# Side-chain replacements in a minibinder against a DZANK-type domain-containing protein

The binder covers an extended surface on a DZANK-type domain-containing protein from Bacillota, comprising a hydrophobic patch, an acidic helix, a cysteine-bearing loop and the C-terminal tail. It is an 80-residue minibinder that contacts this surface through two helices.

Target sequence: MIYDDGFAMDVNLRVTQCPKCGNEQFSNEAEFCRICGVSLYNLCEGEDIYDYNGKFDHHEEHKNSGNARFCEKCGRPTYFFKEAFLLPYDDVREEYVERYLKANPTAISGNTVMVLTGVSDDNDDLPF

Starting binder sequence: SNLSEKERKRILFEMIHQYRILIYNMWLEKQGMIAEYRAMMRNGASEEEIERLRKAYQKLKKNKKAALAMYRYLKELLAQ

Modelled complex:
């Protein structure tokens, strides 16, 4: 998997190491790093849930894996992406292509790498 | 020593995070250029305006490549 830049998680989807400062010392119930204050959970922005009368009922957020930029359940941005703990996915793909080309200097053109990996040129939205 | 090694790892973690922020801001800048280009296509822009955007984007791509290279290098140092 090329999106291996995420953070290791325990079974409760809590990071095992603070994504900002590297602290590994957490109490059993910790939700935030006691050193730098960032959340130890990759919660999405979530959505407001309304009852059938249109009245606010609750806000629903979801825990996500340590490499998730967008929530698998609702599609909204995750905390780790919004806090820049994770590279945007197209920058990860660009970095991967560069690593691959360095490791395979004789074998592959840029076009062949794009076919094999599905990574497009980051110019797709700009013609130049 | 363990203290020296802990301080080295802490510094590397902070530097890596700063490069993530830099790259994220470059991604935001790119999104702004995409929006600007789309507005140019809707409203008609001079060739001079389009060329200025093209040059700015080429500079952004060069700077992003350098930032990604440094990010990768720091990640490798941390893994040692």
């Amino acid at each position: 998997m090329i999106y291996d830049d995420g953070f290791a998680m325990d079974v409760n989807l809590r990071v095992t190491q603070c994504p900002k400062c590297g602290n590994e010392q957490f109490s059993n119930e910790a939700e935030f790093c006691r050193i730098c204050g960032v959340s130890l959970y990759n919660l999405c922005e979530g959505e407001d849930i309304y009852d059938y009368n249109g009245k606010f009922d609750h806000h629903e957020e979801h825990k996500n894996s340590g490499n998730a930029r967008f929530c698998e359940k609702c599609g909204r941005p995750t905390y780790f992406f919004k806090e820049a703990f994770l590279l945007p996915y197209d920058d990860v793909r660009e970095e991967y292509v560069e690593r691959y080309l360095k490791a395979n200097p004789t074998a592959i053109s840029g076009n062949t790498v794009m076919v094999l990996t599905g990574v497009s040129d980051d110019n797709d939205d700009l013609p130049f | 020593s363990n203290l020296s090694e802990k301080e080295r790892k802490r510094i590397l973690f902070e530097m890596i995070h700063q490069y993530r922020i830099l790259i994220y801001n470059m991604w935001l800048e790119k999104q702004g250029m995409i929006a600007e280009y789309r507005a140019m296509m809707r409203n008609g822009a001079s060739e001079e305006e389009i060329e200025r955007l093209r040059k700015a984007y080429q500079k952004l791509k060069k700077n992003k490549k350098a930032a990604l290279a440094m990010y990768r290098y720091l990640k490798e140092l941390l893994a040692q």

All structures and effects come from computation, with designs judged by interface scores rather than by experiment. Each design is made from and compared with the reference, the best design so far, which is initially the starting binder. Replacements are always in the binder.

## 1. Arg20Tyr and Tyr57Trp

With Arg20Tyr and Tyr57Trp, the design is far inferior by the score. In the reference, Arg20 lies against target Phe85 and hydrogen-bonds to its backbone, while Tyr57 hydrogen-bonds to target Asn123 and touches Leu126 and Phe128. The variant cannot be placed reliably, so its contacts are unknown and neither replacement can be singled out.

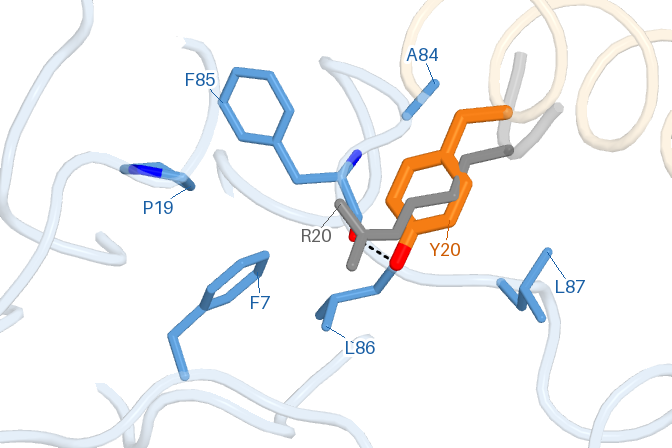
Arg20Tyr near Ala84, Phe85 and Leu87, with the old side chain gray, the new one orange and target residues blue. Only one of the repeated predictions is pictured each time, with dashes for its possible hydrogen bonds; a bond that most other predictions lack is treated as absent in the text.

## 2. Tyr71Arg

Tyr71Arg leaves the score essentially unchanged. Arginine retains the tyrosine's contact with target Leu87 and adds a salt bridge to Glu95, while binder Leu68 loses target Glu94. This gain and loss may offset each other.

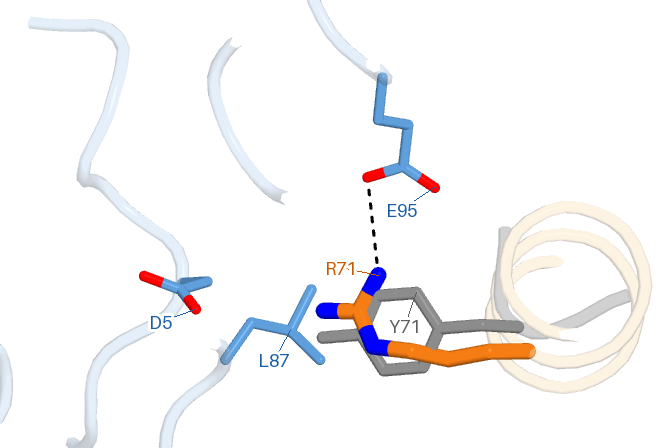
Tyr71Arg with target Asp5, Leu87 and Glu95.

## 3. Ile21Lys and Leu53Phe

The design carrying Ile21Lys and Leu53Phe is comparable to the reference. Either side chain at position 21 only grazes target Ala84. On the second helix, Phe53 keeps the leucine's contact with target Phe128 and also reaches Leu126, without evident benefit.

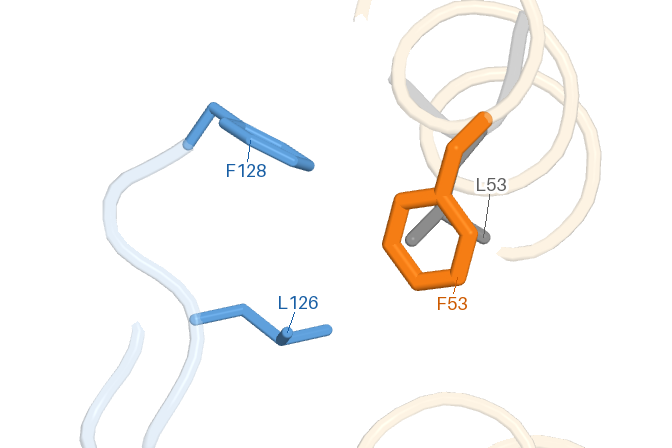
Leu53Phe with target Leu126 and Phe128.

## 4. Arg20Gln

Arg20Gln is predicted to strengthen binding, and this design becomes the reference. Like arginine, glutamine rests on target Phe85 and hydrogen-bonds to its backbone, so the contacts do not explain the gain. A shorter, uncharged hydrogen-bond donor may be easier to accommodate beside this hydrophobic patch.

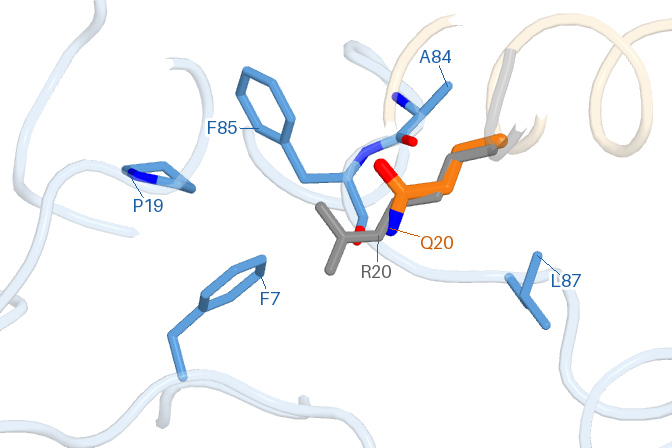
Arg20Gln with target Phe7, Ala84, Phe85 and Leu87.

## 5. Ile23Met and Ile34Ser

Together, Ile23Met and Ile34Ser are inferior by the score. Met23 keeps target Leu87 but loses Asp91. Ser34 trades the isoleucine's packing against target Asp125 and Leu126 for a hydrogen bond to Asp125. Binder Lys30 shifts from target Asp90 to Asp124, Asp125 and Leu126, and binder Phe13 loses target Lys20. Reduced nonpolar cover on the tail is a plausible cause, although it is not tested separately.

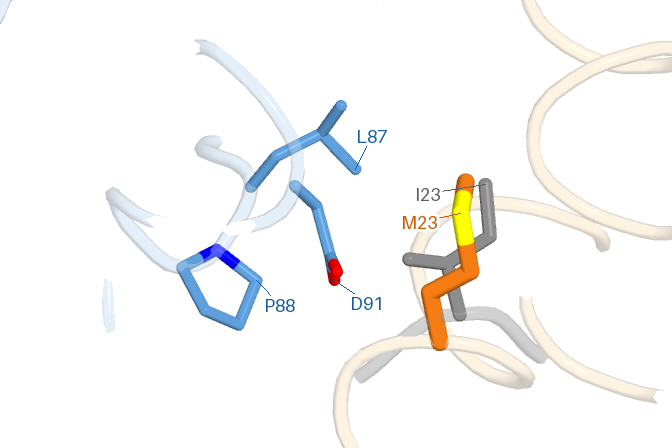
Ile23Met with target Leu87, Pro88 and Asp91.

## 6. Tyr71Met and Arg72His

Tyr71Met with Arg72His is predicted to weaken binding. Met71 still touches target Leu87. His72 remains against target Arg99 but lacks the arginine's salt bridge to Glu95. That loss may outweigh both relief from the nearby like charge of Arg99 and new packing by binder Ile21 and Lys64, but the methionine may also contribute.

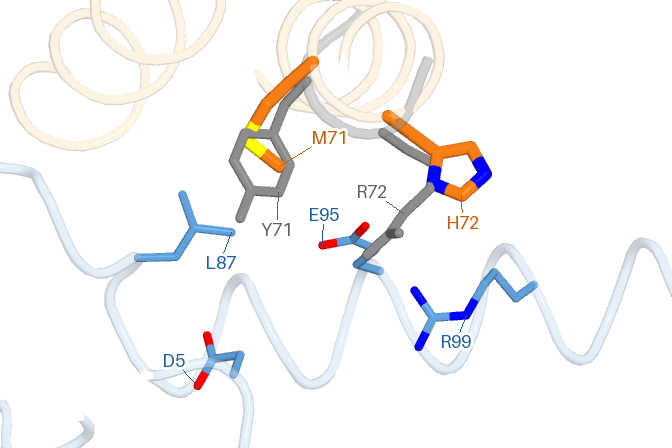
Tyr71Met and Arg72His with target Leu87, Glu95 and Arg99.

## 7. Ile21Met and Leu68Asn

Combining Ile21Met and Leu68Asn gives a markedly inferior score. Met21 sits more closely against target Ala84 than isoleucine does. Asn68 abandons the leucine's packing on target Glu94 and hydrogen-bonds to Asp91, while binder Lys64 loses its salt bridge to Glu94. These changes suggest a poorer fit along the acidic helix.

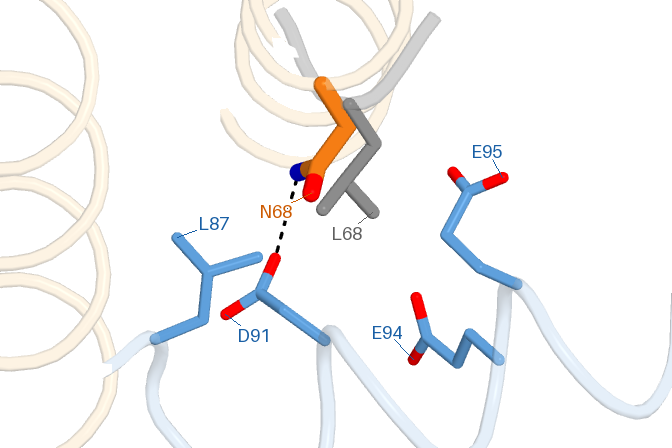
Leu68Asn with target Leu87, Asp91, Glu94 and Glu95.

## 8. Gln20Tyr and Tyr24Phe

Gln20Tyr and Tyr24Phe make the design far inferior by the score. They alter the hydrogen-bond donor to target Phe85 and the ring lying on Phe81 and Ala84. No dependable binding mode emerges, leaving the effect of the missing hydroxyl at position 24 unresolved.

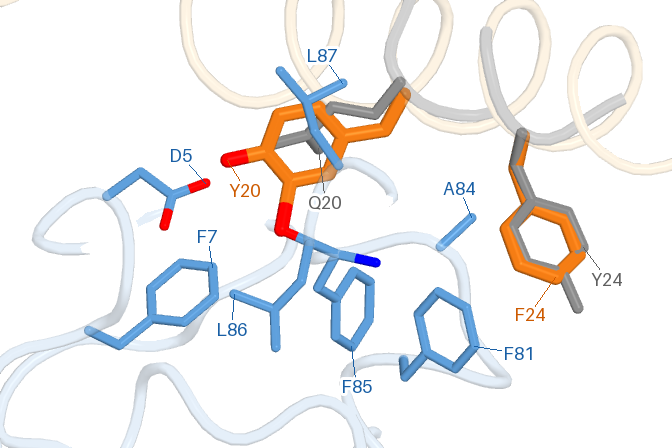
Gln20Tyr and Tyr24Phe with target Phe81, Ala84, Phe85 and Leu87.

## 9. Gln20Tyr

Gln20Tyr alone is predicted to weaken binding severely. The complex again has no reliable arrangement, so this replacement could suffice to explain designs 1 and 8. A rigid ring probably cannot fit where flexible arginine or glutamine reaches the backbone of target Phe85.

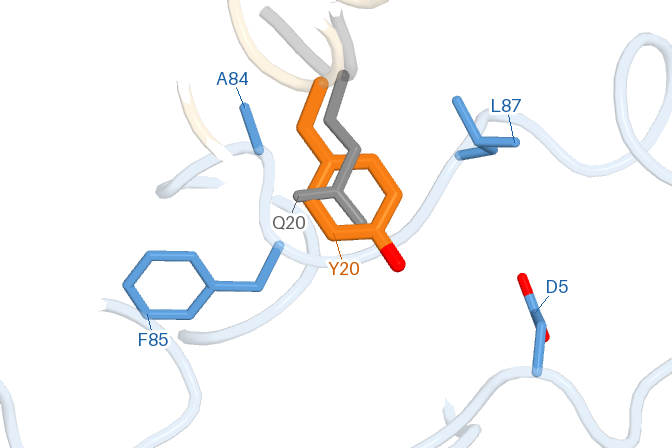
Gln20Tyr with target Ala84, Phe85 and Leu87.

## 10. Phe13Tyr and Arg38Glu

Phe13Tyr and Arg38Glu have little combined effect on the score. Tyr13 keeps target Cys21 and Gly22 but loses Gln17 and Lys20. Charge reversal at position 38 removes the salt bridge to target Asp125, leaving no persistent contact. The lost contacts may be dispensable, or offset by new packing of binder Gln20 on target Ala84 and of binder Lys64 and Leu68 on Asp91.

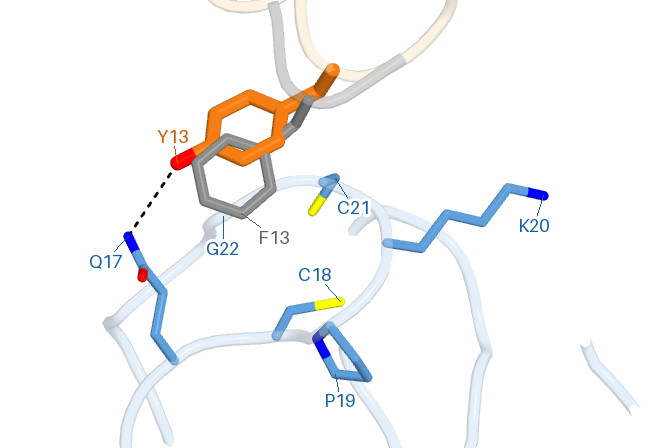
Phe13Tyr with target Gln17, Lys20, Cys21 and Gly22.

## 11. Ile23Leu and Tyr71Arg

The design with Ile23Leu and Tyr71Arg is superior by the score and becomes the reference, retaining Gln20. Both new side chains touch target Leu87, and position 23 no longer contacts Asp91. Binder Gln20 now hydrogen-bonds to the backbone of target Ala84, against which both it and Ile21 pack, while binder Phe13 and His17 lose contacts with the cysteine-bearing loop.

The first helix may thus be better seated around Ala84. Tyr71Arg makes little difference in design 2, but that design lacks Gln20, so the gain cannot be assigned to Leu23 alone.

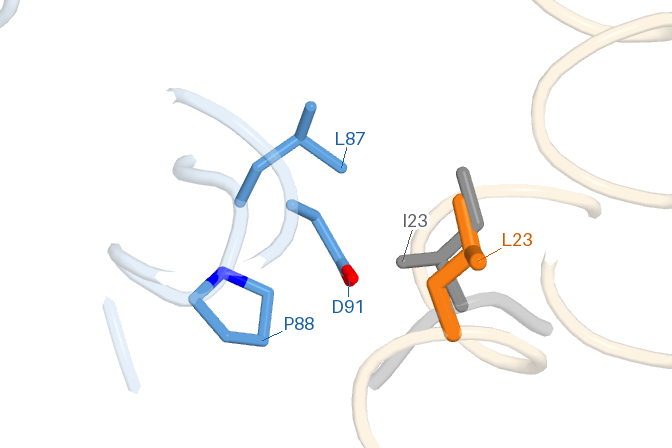
Ile23Leu with target Leu87, Pro88 and Asp91.

## 12. Lys64Val and Leu68Asn

Predicted binding is much weaker with Lys64Val and Leu68Asn. Val64 scarcely reaches target Asp91 and cannot form the lysine's salt bridges to Asp91 and Glu94. Asn68 exchanges packing across Asp91, Glu94 and Glu95 for a hydrogen bond to Glu95. Binder Lys65 also loses its salt bridge to Glu94, and a new one from binder Arg71 to Glu95 evidently does not compensate.

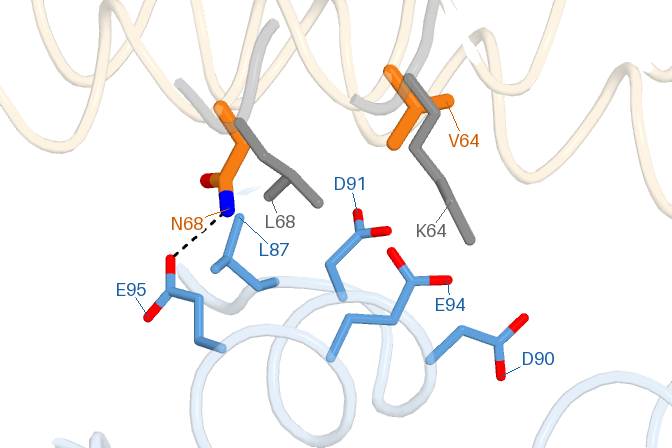
Lys64Val and Leu68Asn with target Asp91, Glu94 and Glu95.

## 13. Ile21Phe

Ile21Phe is neutral by the score. The ring keeps target Ala84 and extends to Glu83, while binder Lys65 loses its salt bridge to Glu94. With design 3, this suggests a tolerant position and makes Leu68Asn the likelier liability in design 7.

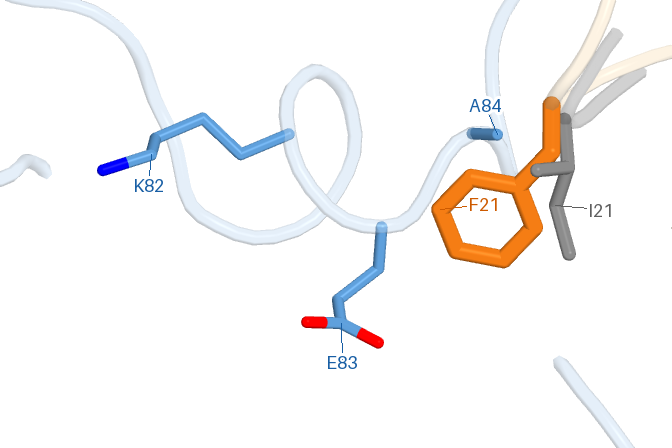
Ile21Phe with target Lys82, Glu83 and Ala84.

## 14. Leu68Phe and Arg72Leu

Leu68Phe paired with Arg72Leu proves far inferior by the score. Phe68 adds target Glu98 to the leucine's contacts, but Leu72 loses Glu98 and the salt bridge to Glu95, which it only brushes. Binder Arg71 pairs with Glu95, while Lys64 loses packing on Asp91 and Lys65 its salt bridge to Glu94. The missing charge, the bulkier ring or both may be responsible.

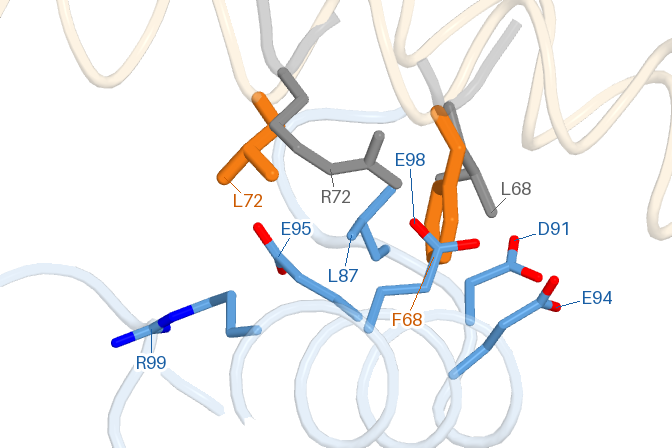
Leu68Phe and Arg72Leu with target Asp91, Glu94, Glu95 and Glu98.

## 15. Arg54Lys

Arg54Lys produces no appreciable change in predicted binding. Either long, basic side chain lies against target Phe128, so the guanidinium group appears unnecessary here. Binder Lys61 gains a hydrogen bond to the Phe128 backbone, while Lys65 loses its salt bridge to target Glu94.

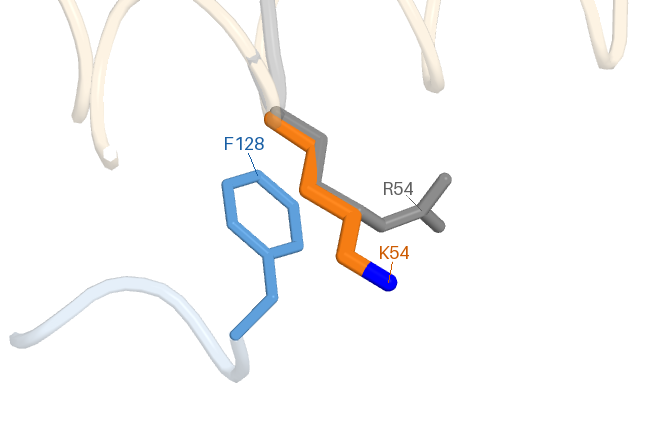
Arg54Lys with target Phe128.

## 16. Arg71Lys

Arg71Lys is predicted to weaken binding greatly. Lysine preserves the charge and the contact with target Leu87, yet binder His17 and Gln20 lose packing on Ala84, and Lys65 its salt bridge to Glu94. The contacts only partly account for so large an effect. The broad, flat groups of arginine and tyrosine may support the interface better than the narrower lysine or methionine.

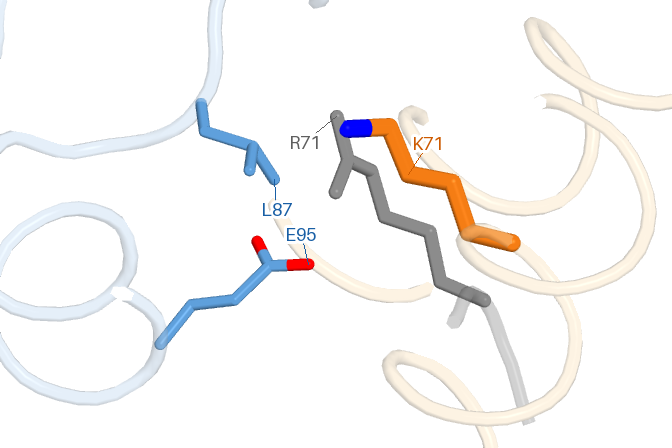
Arg71Lys with target Leu87 and Glu95.

## 17. Trp27Met and Tyr37Val

By the score, the design with Trp27Met and Tyr37Val is inferior. Met27 keeps target Phe81 and Pro88 but loses Phe70, and Val37 keeps Pro127 and Phe128 but loses Leu126. Salt bridges from binder Lys30 and Arg38 to target Asp90 and Asp125 also disappear, although contacts with the cysteine-bearing loop return. The smaller side chains probably cover these nonpolar surfaces less well, but their effects are not separated.

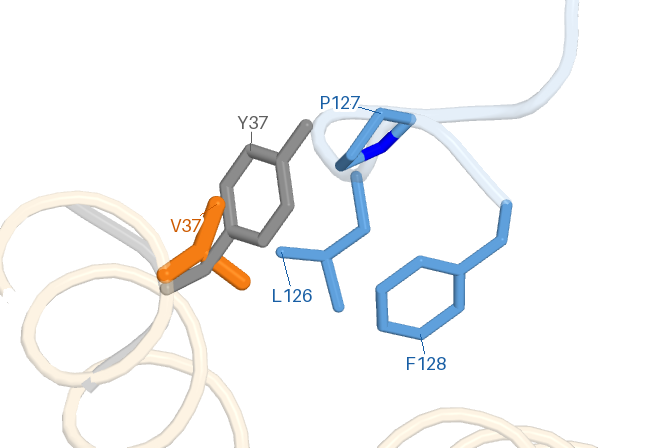
Tyr37Val with target Leu126, Pro127 and Phe128, the old binder being superimposed on the new pose.

## The resulting binder and the target's preferences

The best design is design 11, which carries Arg20Gln, Ile23Leu and Tyr71Arg. It is far superior to the starting binder by the score, and its interface is predicted with confidence.

Final binder sequence: SNLSEKERKRILFEMIHQYQILLYNMWLEKQGMIAEYRAMMRNGASEEEIERLRKAYQKLKKNKKAALAMRRYLKELLAQ

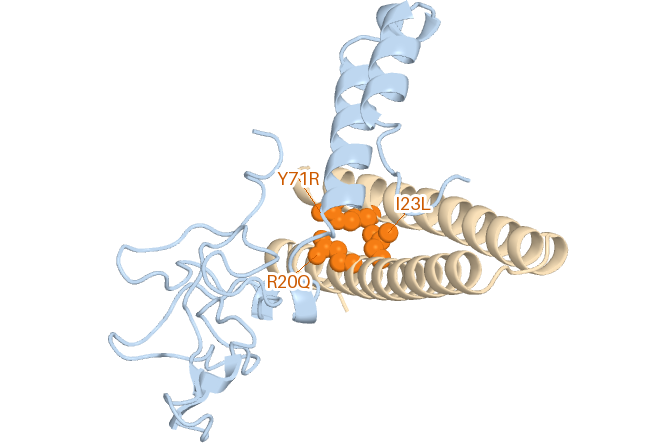
The whole final complex, with the target pale blue, the binder pale orange and side chains that differ from the start as orange spheres.

At the hydrophobic patch, the predictions favor glutamine at binder position 20, hydrogen-bonding to the target backbone at Ala84 or Phe85, and strongly disfavor tyrosine there. Target Leu87 is best served by binder Leu23 together with Arg71, for which lysine is a poor substitute. Binder Tyr24 and Trp27 supply aromatic cover around target Phe81.

Along the acidic helix, the predictions favor basic residues at binder positions 64 and 72, with leucine at 68. On the tail, they favor keeping binder Ile34 and Tyr37 against target Leu126, which Tyr57 also contacts. These preferences rest on paired replacements and are less certain individually. Binder positions 13, 21, 38, 53 and 54 tolerate the changes made in the neutral designs. Overall, the predictions argue against removing positive charge opposite the acidic helix, shrinking the aromatic side chains at 27 and 37 together, or trading nonpolar packing at 34 and 68 for small polar groups.